Refining a minibinder against the penicillinase repressor

The target is the penicillinase repressor from Lactobacillales, a DNA-binding regulator of penicillin resistance. The site spans a lysine-rich helical surface, the chain's first residues and a neighbouring pair of strands.

Target sequence: MQKINPKELEILDILWNKAVPMTSKDILEADSNLVMSTIQSTLKKLLKKELVVVDGITYSGTVLTRTYVPTVSQEEFVLKQYEGLKVKNLVSLLLGGTDKQEVKKEISEIEKLIKDKKKEL

Starting binder, 88 residues: QAEKLIKLSEAKFKYMDTDDQEYLEQIIELGESLGDKKLMKETIDSIYEFQRADIQMSFDDNEISKEEFEKKMAEVEELYQELVALIQ

Computed backbone of the complex, before any changes:
């Protein structure tokens, strides 16, 4: 299990939710709880842990800066954080929800994923 | 001038990523070449705040001891004072 501090998770959450390459300024604008120095320090740690990479170079106003993307999806991250986590157990919990319409929607989506995957085999 | 500003930004990122003094030397050289004391002060302040945040996070994450934290903070303060003196 890779150790993640709360600031690192907060920035990863922003990157996953926005789902586009982001500059440090974009991250600052997305989260009023962080200051630029903390964002840059947190990105350095995420780069070192290989949870984030530099995607490219862009301009923020007239200043050249870097964009960042996560290296793993949120789902991949969660599965890695919890060794022994079983996908079938997560599906069982999802389907055990109290919202009947949501459960039926989830069942339909899972059935489609299984059918699509069987075609690839 | 635009080329020097781009190189300054690149050297700043490389310094922040690596702590390699070669990139700090490039920052100083480019700042002197640009002749913009306000820009140089802003650059020095940004590096100072970044370095303090980086050390603080390492301590909060239990990656460094209290003794190492105090040593690193003192080194950052000393560097800051030296850089501010250079632009006086």
């Amino acid at each position: 299990m890779q150790k993640i501090n709360p600031k690192e998770l907060e920035i990863l959450d922003i990157l996953w939710n926005k789902a586009v390459p982001m500059t440090s300024k974009d991250i600052l604008e997305a989260d009023s709880n962080l200051v630029m120095s903390t964002i840059q320090s947190t990105l350095k740690k995420l780069l070192k842990k290989e949870l984030v990479v530099v995607d490219g170079i862009t301009y923020s106003g007239t200043v050249l800066t870097r964009t960042y993307v996560p290296t793993v999806s949120q789902e991949e991250f969660v599965l890695k954080q919890y060794e022994g986590l079983k996908v079938k157990n997560l599906v069982s919990l999802l389907l055990g929800g109290t919202d009947k319409q949501e459960v039926k929607k989830e069942i339909s989506e899972i059935e489609k994923l299984i059918k699509d995957k069987k075609k690839e085999l | 001038q635009a080329e020097k500003l781009i190189k300054l930004s690149e050297a700043k990122f490389k310094y922040m990523d690596t702590d390699d003094q070669e990139y700090l030397e490039q920052i100083i050289e480019l700042g002197e070449s640009l002749g913009d004391k306000k820009l140089m002060k802003e650059t020095i302040d940004s590096i100072y705040e970044f370095q303090r945040a980086d050390i603080q996070m390492s301590f909060d994450d239990n990656e460094i001891s209290k003794e190492e934290f105090e040593k690193k903070m003192a080194e950052v303060e000393e560097l800051y004072q030296e850089l501010v003196a250079l632009i006086q």

Every structure and binding effect here is predicted by computer, not measured. The binder's first helix lies against the target's strands around Thr65 and Arg66, while its third helix follows the target helix from Ser37 to Lys45. Each design mutates the incumbent, the best binder so far, and is compared with it. Mutated residues are always the binder's, and their contact partners the target's.

The first design makes Phe13Tyr and Met16Trp in the first helix. Phe13 rests on target Thr65 and Arg66, and Met16 contacts Gln40 and Lys44. Their predicted effect on binding, judged against the starting binder, is an improvement, and both are kept. Trp16 retains the methionine's contacts, while Tyr13 adds packing on Leu64 and hydrogen bonds to Thr65 and the Arg66 backbone. Tyrosine plausibly suits a strand's edge by offering both a ring and a hydroxyl, though neither mutation is tested alone.

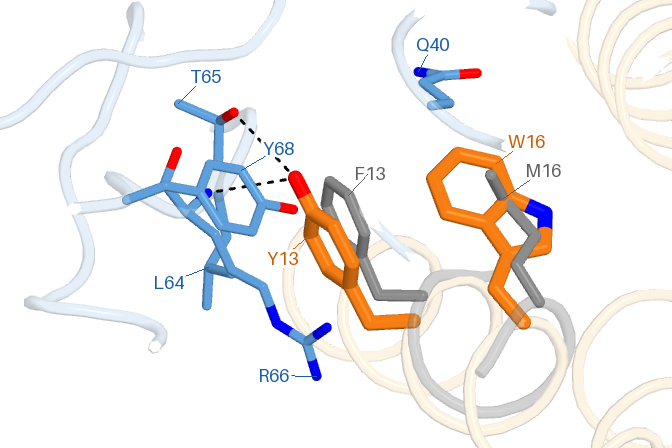
Phe13Tyr and Met16Trp near target Gln40, Thr65 and Arg66, with old side chains gray, new ones orange and target residues blue. Here and below, any dashes link polar atoms that lie close in one sampled model; the description keeps to bonds found in a majority of the models.

Next come Leu5Ile, Ser9Tyr, Met57Ile and Glu63Leu. Leu5 touches target Thr62, Ser9 touches Leu64, Met57 lies on Thr42 and Lys45, and Glu63 forms a salt bridge with Lys45. The likely effect is that binding gets much weaker, so the incumbent stays. No reliable complex emerges, leaving crowding at position 9 and the lost charge pair as guesses.

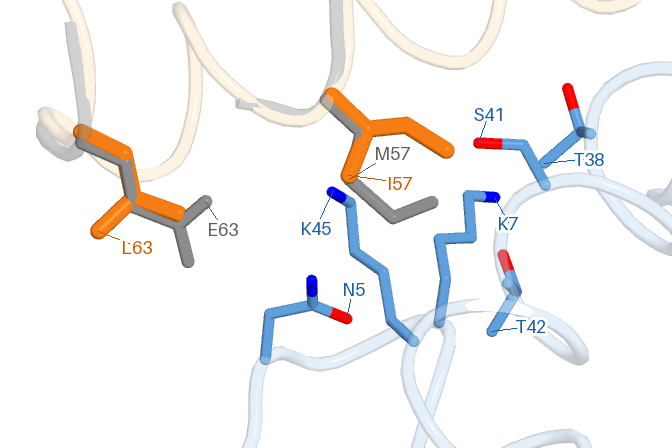
Met57Ile and Glu63Leu near target Thr42 and Lys45.

Another design combines Tyr13His, Ala53Leu, Asp54Glu and Ser58Tyr. Tyr13 holds the target strand, while the other three contact Ser37, Ser41 and Lys45, respectively. With these mutations, the binder is expected to bind far less tightly, and they are dropped. Its placement is uncertain, but histidine may not reach tyrosine's partners, and leucine may be too bulky at 53.

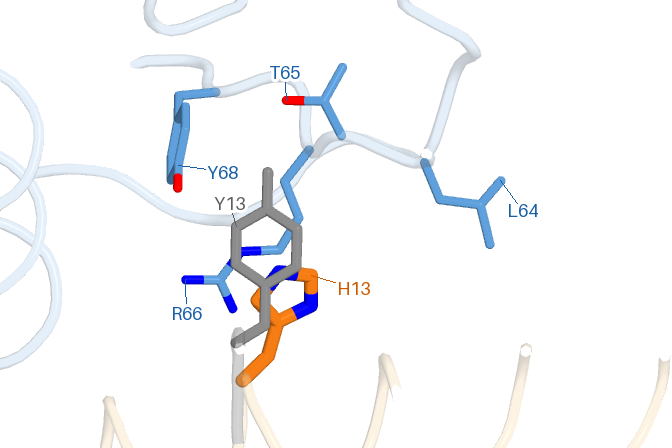
Tyr13His beside target Leu64, Thr65 and Arg66.

Asp17Gln and Glu49Asp alter two acids: Asp17 pairs with target Arg66, and Glu49 only grazes Ser37. Their predicted effect on binding is a reduction, and the incumbent stands. Gln17 merely brushes Lys44 and Leu47, while Asp49 remains marginal. The lost salt bridge is the likelier cause, since a neutral amide cannot balance arginine's charge.

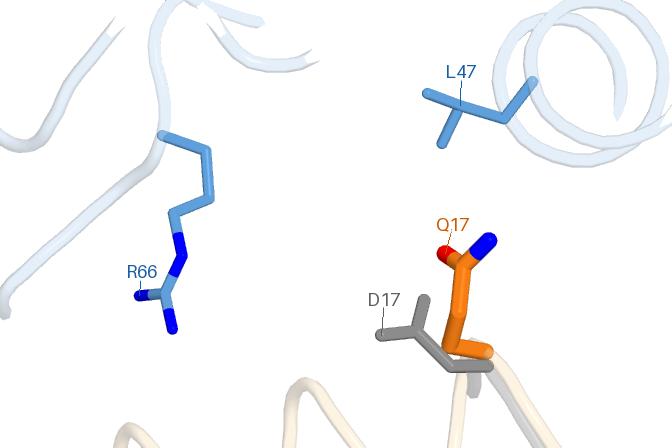
Asp17Gln near target Leu47 and Arg66.

Glu10Lys and Ala53Lys replace residues lying against target Leu64 and Ser37, respectively. The likely effect is that binding gets much weaker, and neither is kept. The model finds no convincing arrangement, perhaps because the added positive charges face a site already rich in lysine.

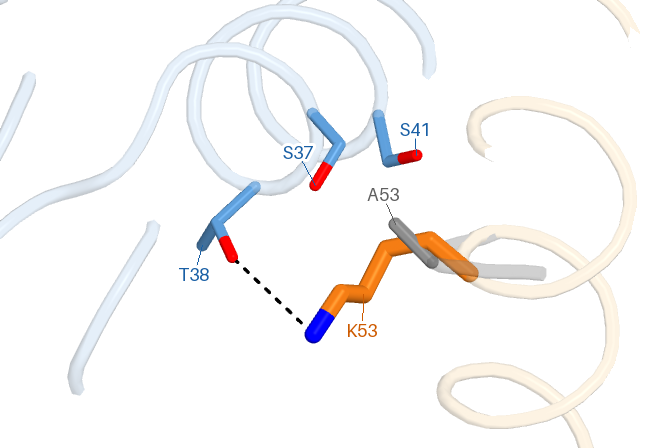
Ala53Lys near target Ser37, Thr38 and Ser41.

The next design pairs Leu5Tyr with Asp54Glu. Leu5 sits on target Thr62, and Asp54 hydrogen-bonds to Ser41. With this pair, the binder is expected to bind more tightly, making it the incumbent. Tyr5 stays on Thr62, while Glu54 packs against Lys44 and forms a salt bridge with it. The extra methylene may help the acid reach the lysine. Glu54 also appeared in a rejected design, a reminder that a group's result does not judge each member.

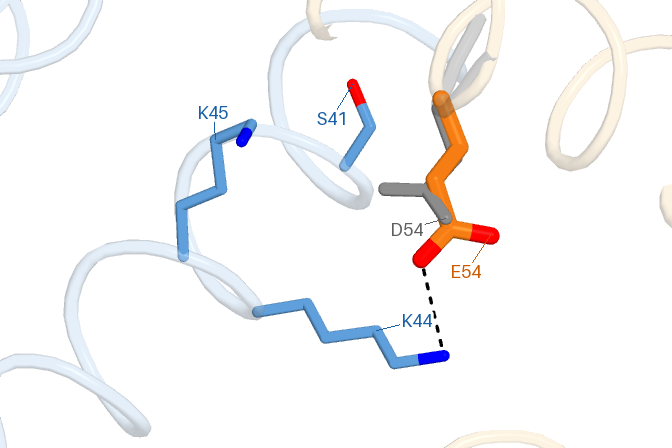
Asp54Glu near target Ser41, Lys44 and Lys45.

Glu49Asp now returns with Ile55Thr. Glu49 skims target Ser37, and Ile55 has no consistent partner. The computed effect on binding is an improvement, and both carry forward. Neither gains a contact, so the interface does not explain the result. It does strengthen the suspicion that Asp17Gln caused the earlier decline.

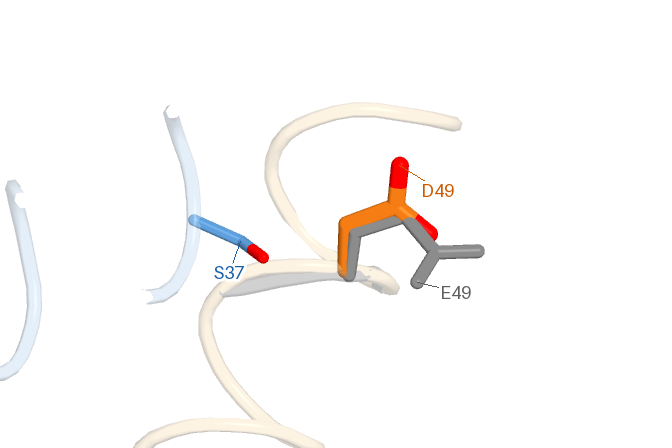
Glu49Asp beside target Ser37.

Ser9Arg and Tyr13Leu both face the target strand, where Ser9 hydrogen-bonds to the Leu64 backbone and Tyr13 spans Leu64 to Arg66. The likely effect is that binding gets much weaker, and the incumbent remains. Arg9 adds contacts with Val63 and Thr65, but Leu13 touches only Arg66. Arginine's gains apparently cannot replace the tyrosine's ring and hydrogen bonds, and its charge may be unwelcome too.

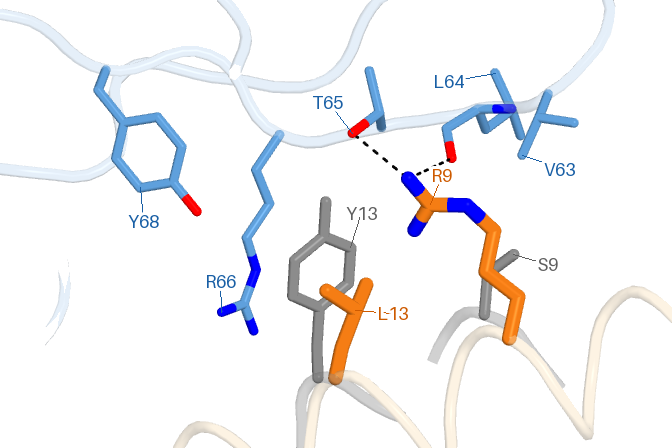
Ser9Arg and Tyr13Leu along target Val63 to Arg66.

Trp16Ile and Met57Tyr follow. In the incumbent, Trp16 covers target Leu43, Lys44, Leu47 and Tyr68, and Met57 meets Lys7, Thr42 and Lys45. With these mutations, the binder is expected to bind far less tightly, and both are discarded. Ile16 keeps only a backbone hydrogen bond to Lys44, while Tyr57 leaves Lys7 for Asn5 and Glu8. Either the lost packing or the bulky new ring could be responsible.

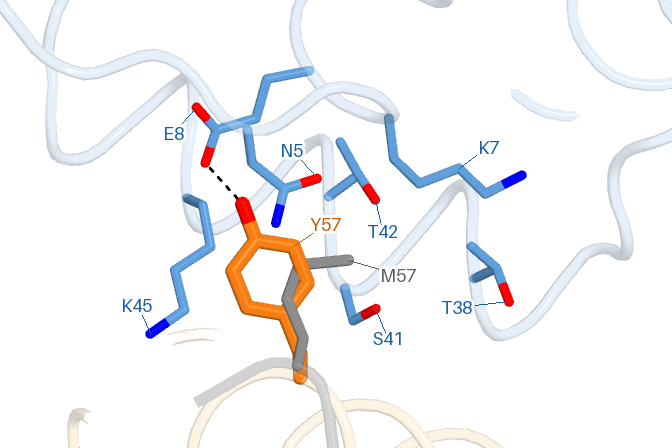
Met57Tyr among target Asn5, Lys7, Glu8, Thr42 and Lys45.

In Glu10Tyr with Ala53Gly, the outgoing glutamate brushes target Leu64 and the alanine rests on Ser37. The predicted effect on binding is a large reduction, so the incumbent holds. Neither replacement makes a firm contact, and binder Tyr13 loses its strand hydrogen bonds. Glycine removes a packing methyl and may loosen the helix, while Tyr10 may disturb the neighbouring contacts.

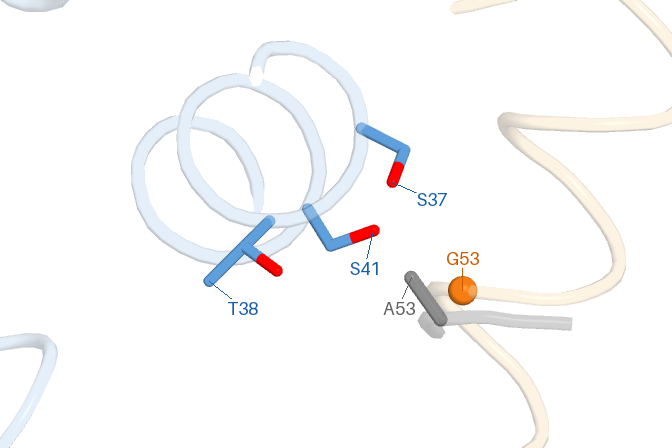
Ala53Gly near target Ser37, Thr38 and Ser41.

Phe50Leu and Glu63Leu replace a ring lying on target Gln40 and Ser41 and an acid paired with Lys45. The likely effect is that binding gets much weaker, and neither is adopted. Leu50 shifts its packing toward Ser37, and Leu63 scarcely reaches Lys45. Losing both a broad aromatic surface and a salt bridge probably accounts for the cost.

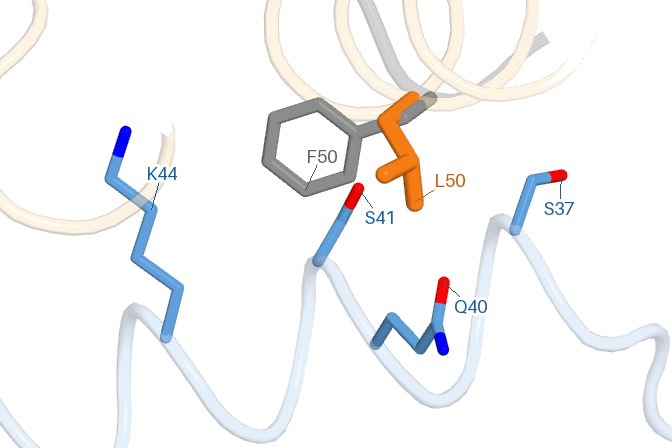
Phe50Leu near target Ser37, Gln40, Ser41 and Lys44.

Next are Trp16Gln and Ser58Asp. Trp16 still covers the target patch around Leu43 and Leu47, while Ser58 is only just in contact with Lys45. With this pair, the binder is expected to bind about as tightly, and the incumbent is retained. Gln16 gives up the packing, but Asp58 gains a salt bridge with Lys45. The two effects may cancel, or tryptophan may matter less than its size suggests.

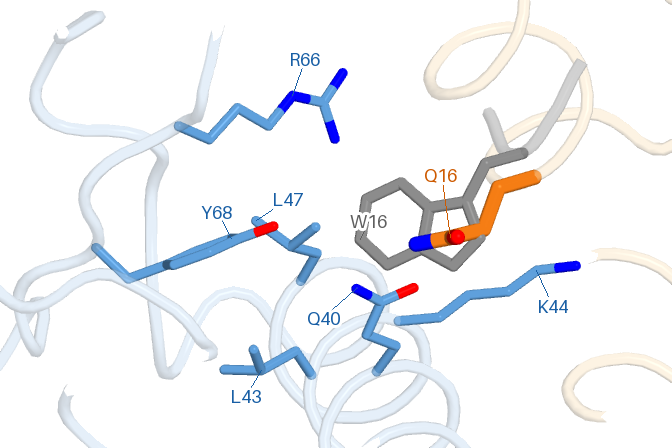
Trp16Gln near target Leu43, Lys44, Leu47 and Tyr68.

Glu54Lys and Glu63Gln change the acids paired with target Lys44 and Lys45, respectively. The computed effect on binding is a large reduction, and both are set aside. No dependable bound structure results. Removing both salt bridges while placing a positive charge opposite Lys44 is a plausible reason.

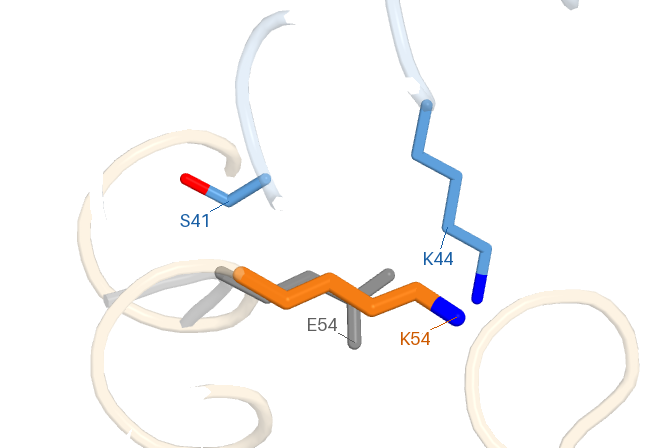
Glu54Lys, overlaid on the incumbent's pose, near target Ser41 and Lys44.

Another design makes Ile6Tyr, Leu39Phe, Met57Leu and Ser58Asp. Ile6 touches target Tyr59, Leu39 has no stable partner, Met57 meets Lys7, Thr42 and Lys45, and Ser58 grazes Lys45. The likely effect is that binding gets stronger, and all four enter the incumbent. Tyr6 spreads across Tyr59, Thr62, Val63 and Leu64 and hydrogen-bonds to the Gly61 backbone, with Phe39 lightly touching the same turn. Leu57 settles on Lys7, Thr38 and Ser41, and Asp58 pairs with Lys45. Wider strand coverage and the added charge pair may both help, even as binder Trp16 moves off Leu43 and Leu47.

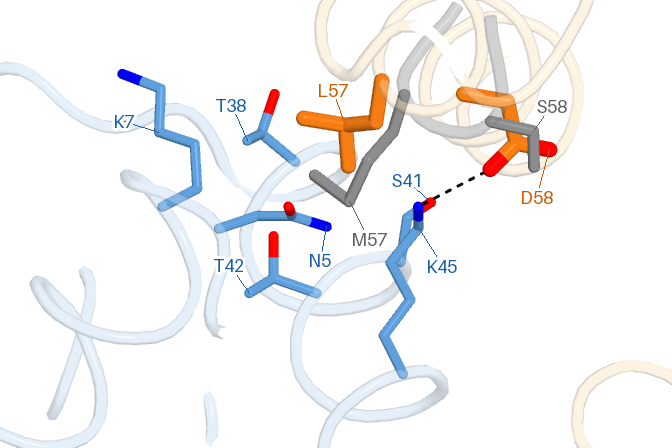
Met57Leu and Ser58Asp near target Lys7, Thr38, Ser41 and Lys45.

Asp49Phe, Leu57Ile, Asp61Asn and Glu63Gln come next. Asp49 skims target Ser37, Leu57 holds the contacts just described, and Asp61 and Glu63 each engage Asn5 and Lys45. With these mutations, the binder is expected to bind far less tightly, so none is kept. Phe49 stays peripheral, Ile57 packs only on Lys45, Asn61 only on Asn5, and Gln63 disengages. The amides resemble the acids in shape, which suggests that charge matters here, although isoleucine's different branching may contribute.

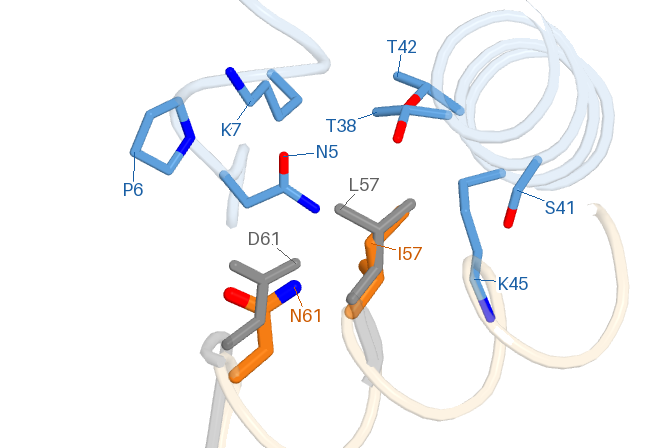
Leu57Ile and Asp61Asn near target Asn5, Lys7, Thr38 and Lys45.

Asp17Asn, Asp49Thr, Phe50Leu and Ala53Arg span both binding helices. Asp17 pairs with target Arg66, Phe50 lies on Gln40, Ser41 and Lys44, and Asp49 and Ala53 face Ser37. The predicted effect on binding is a large reduction, leaving the incumbent in place. Thr49 remains marginal and Arg53 hydrogen-bonds to Ser37 and Thr38, but Asn17 loses its salt bridge and Leu50 leaves Ser41 and Lys44. Binder Tyr6 also slips from Tyr59 and Gly61. These losses apparently outweigh the new bonds.

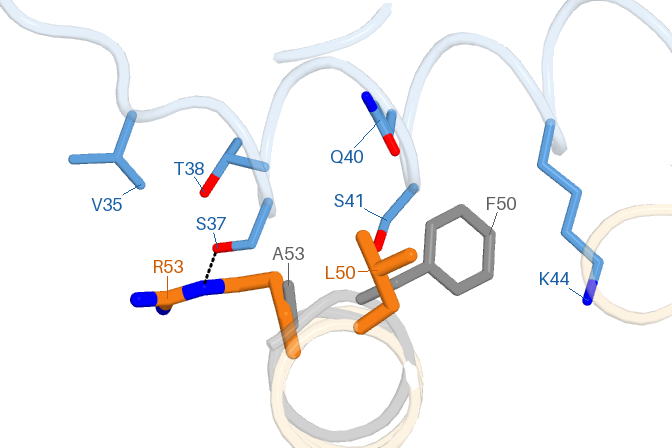
Phe50Leu and Ala53Arg near target Ser37, Thr38, Gln40 and Ser41.

Tyr13Arg and Phe50Gln replace the rings resting on the target strand at Thr65 and the target helix at Ser41. The likely effect is that binding gets much weaker, and both are rejected. The binder cannot be placed with confidence, perhaps because flexible polar chains pack less well and Arg13 would face target Arg66.

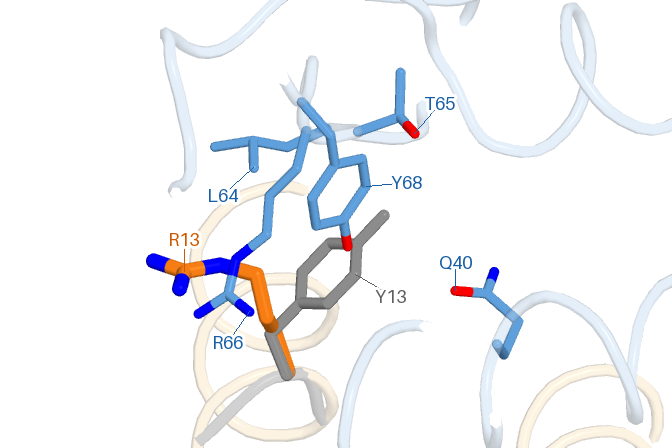
Tyr13Arg, overlaid on the incumbent's pose, near target Thr65 and Arg66.

The best design overall is the remaining incumbent, carrying Leu5Tyr, Ile6Tyr, Phe13Tyr, Met16Trp, Leu39Phe, Glu49Asp, Asp54Glu, Ile55Thr, Met57Leu and Ser58Asp. It has a confidently modelled interface and is predicted to bind far better than the start.

Final binder: QAEKYYKLSEAKYKYWDTDDQEYLEQIIELGESLGDKKFMKETIDSIYDFQRAETQLDFDDNEISKEEFEKKMAEVEELYQELVALIQ

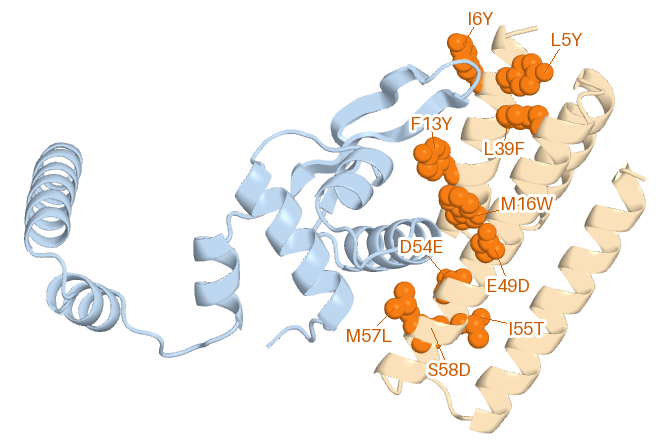
The final complex, with the target pale blue, the binder pale orange and side chains that differ from the start as orange spheres.

Since mutations always came in groups, the lessons are inferences. Along the target's strands, the predictions favor tyrosines at binder positions 6 and 13, combining packing with hydrogen bonds to the target backbone, and a small serine at 9. Against the target helix, they favor phenylalanine at 50, alanine at 53 and leucine at 57, with weaker evidence for tryptophan at 16. They also favor acids opposite the target's positive charges: binder Asp17 at Arg66, Glu54 alongside the untested Asp19 at Lys44, and Asp58, Asp61 and Glu63 around Lys45. They disfavor neutralizing those acids, adding lysine or arginine at the interface, replacing the rings at 13 and 50, and making position 53 either bulkier or glycine.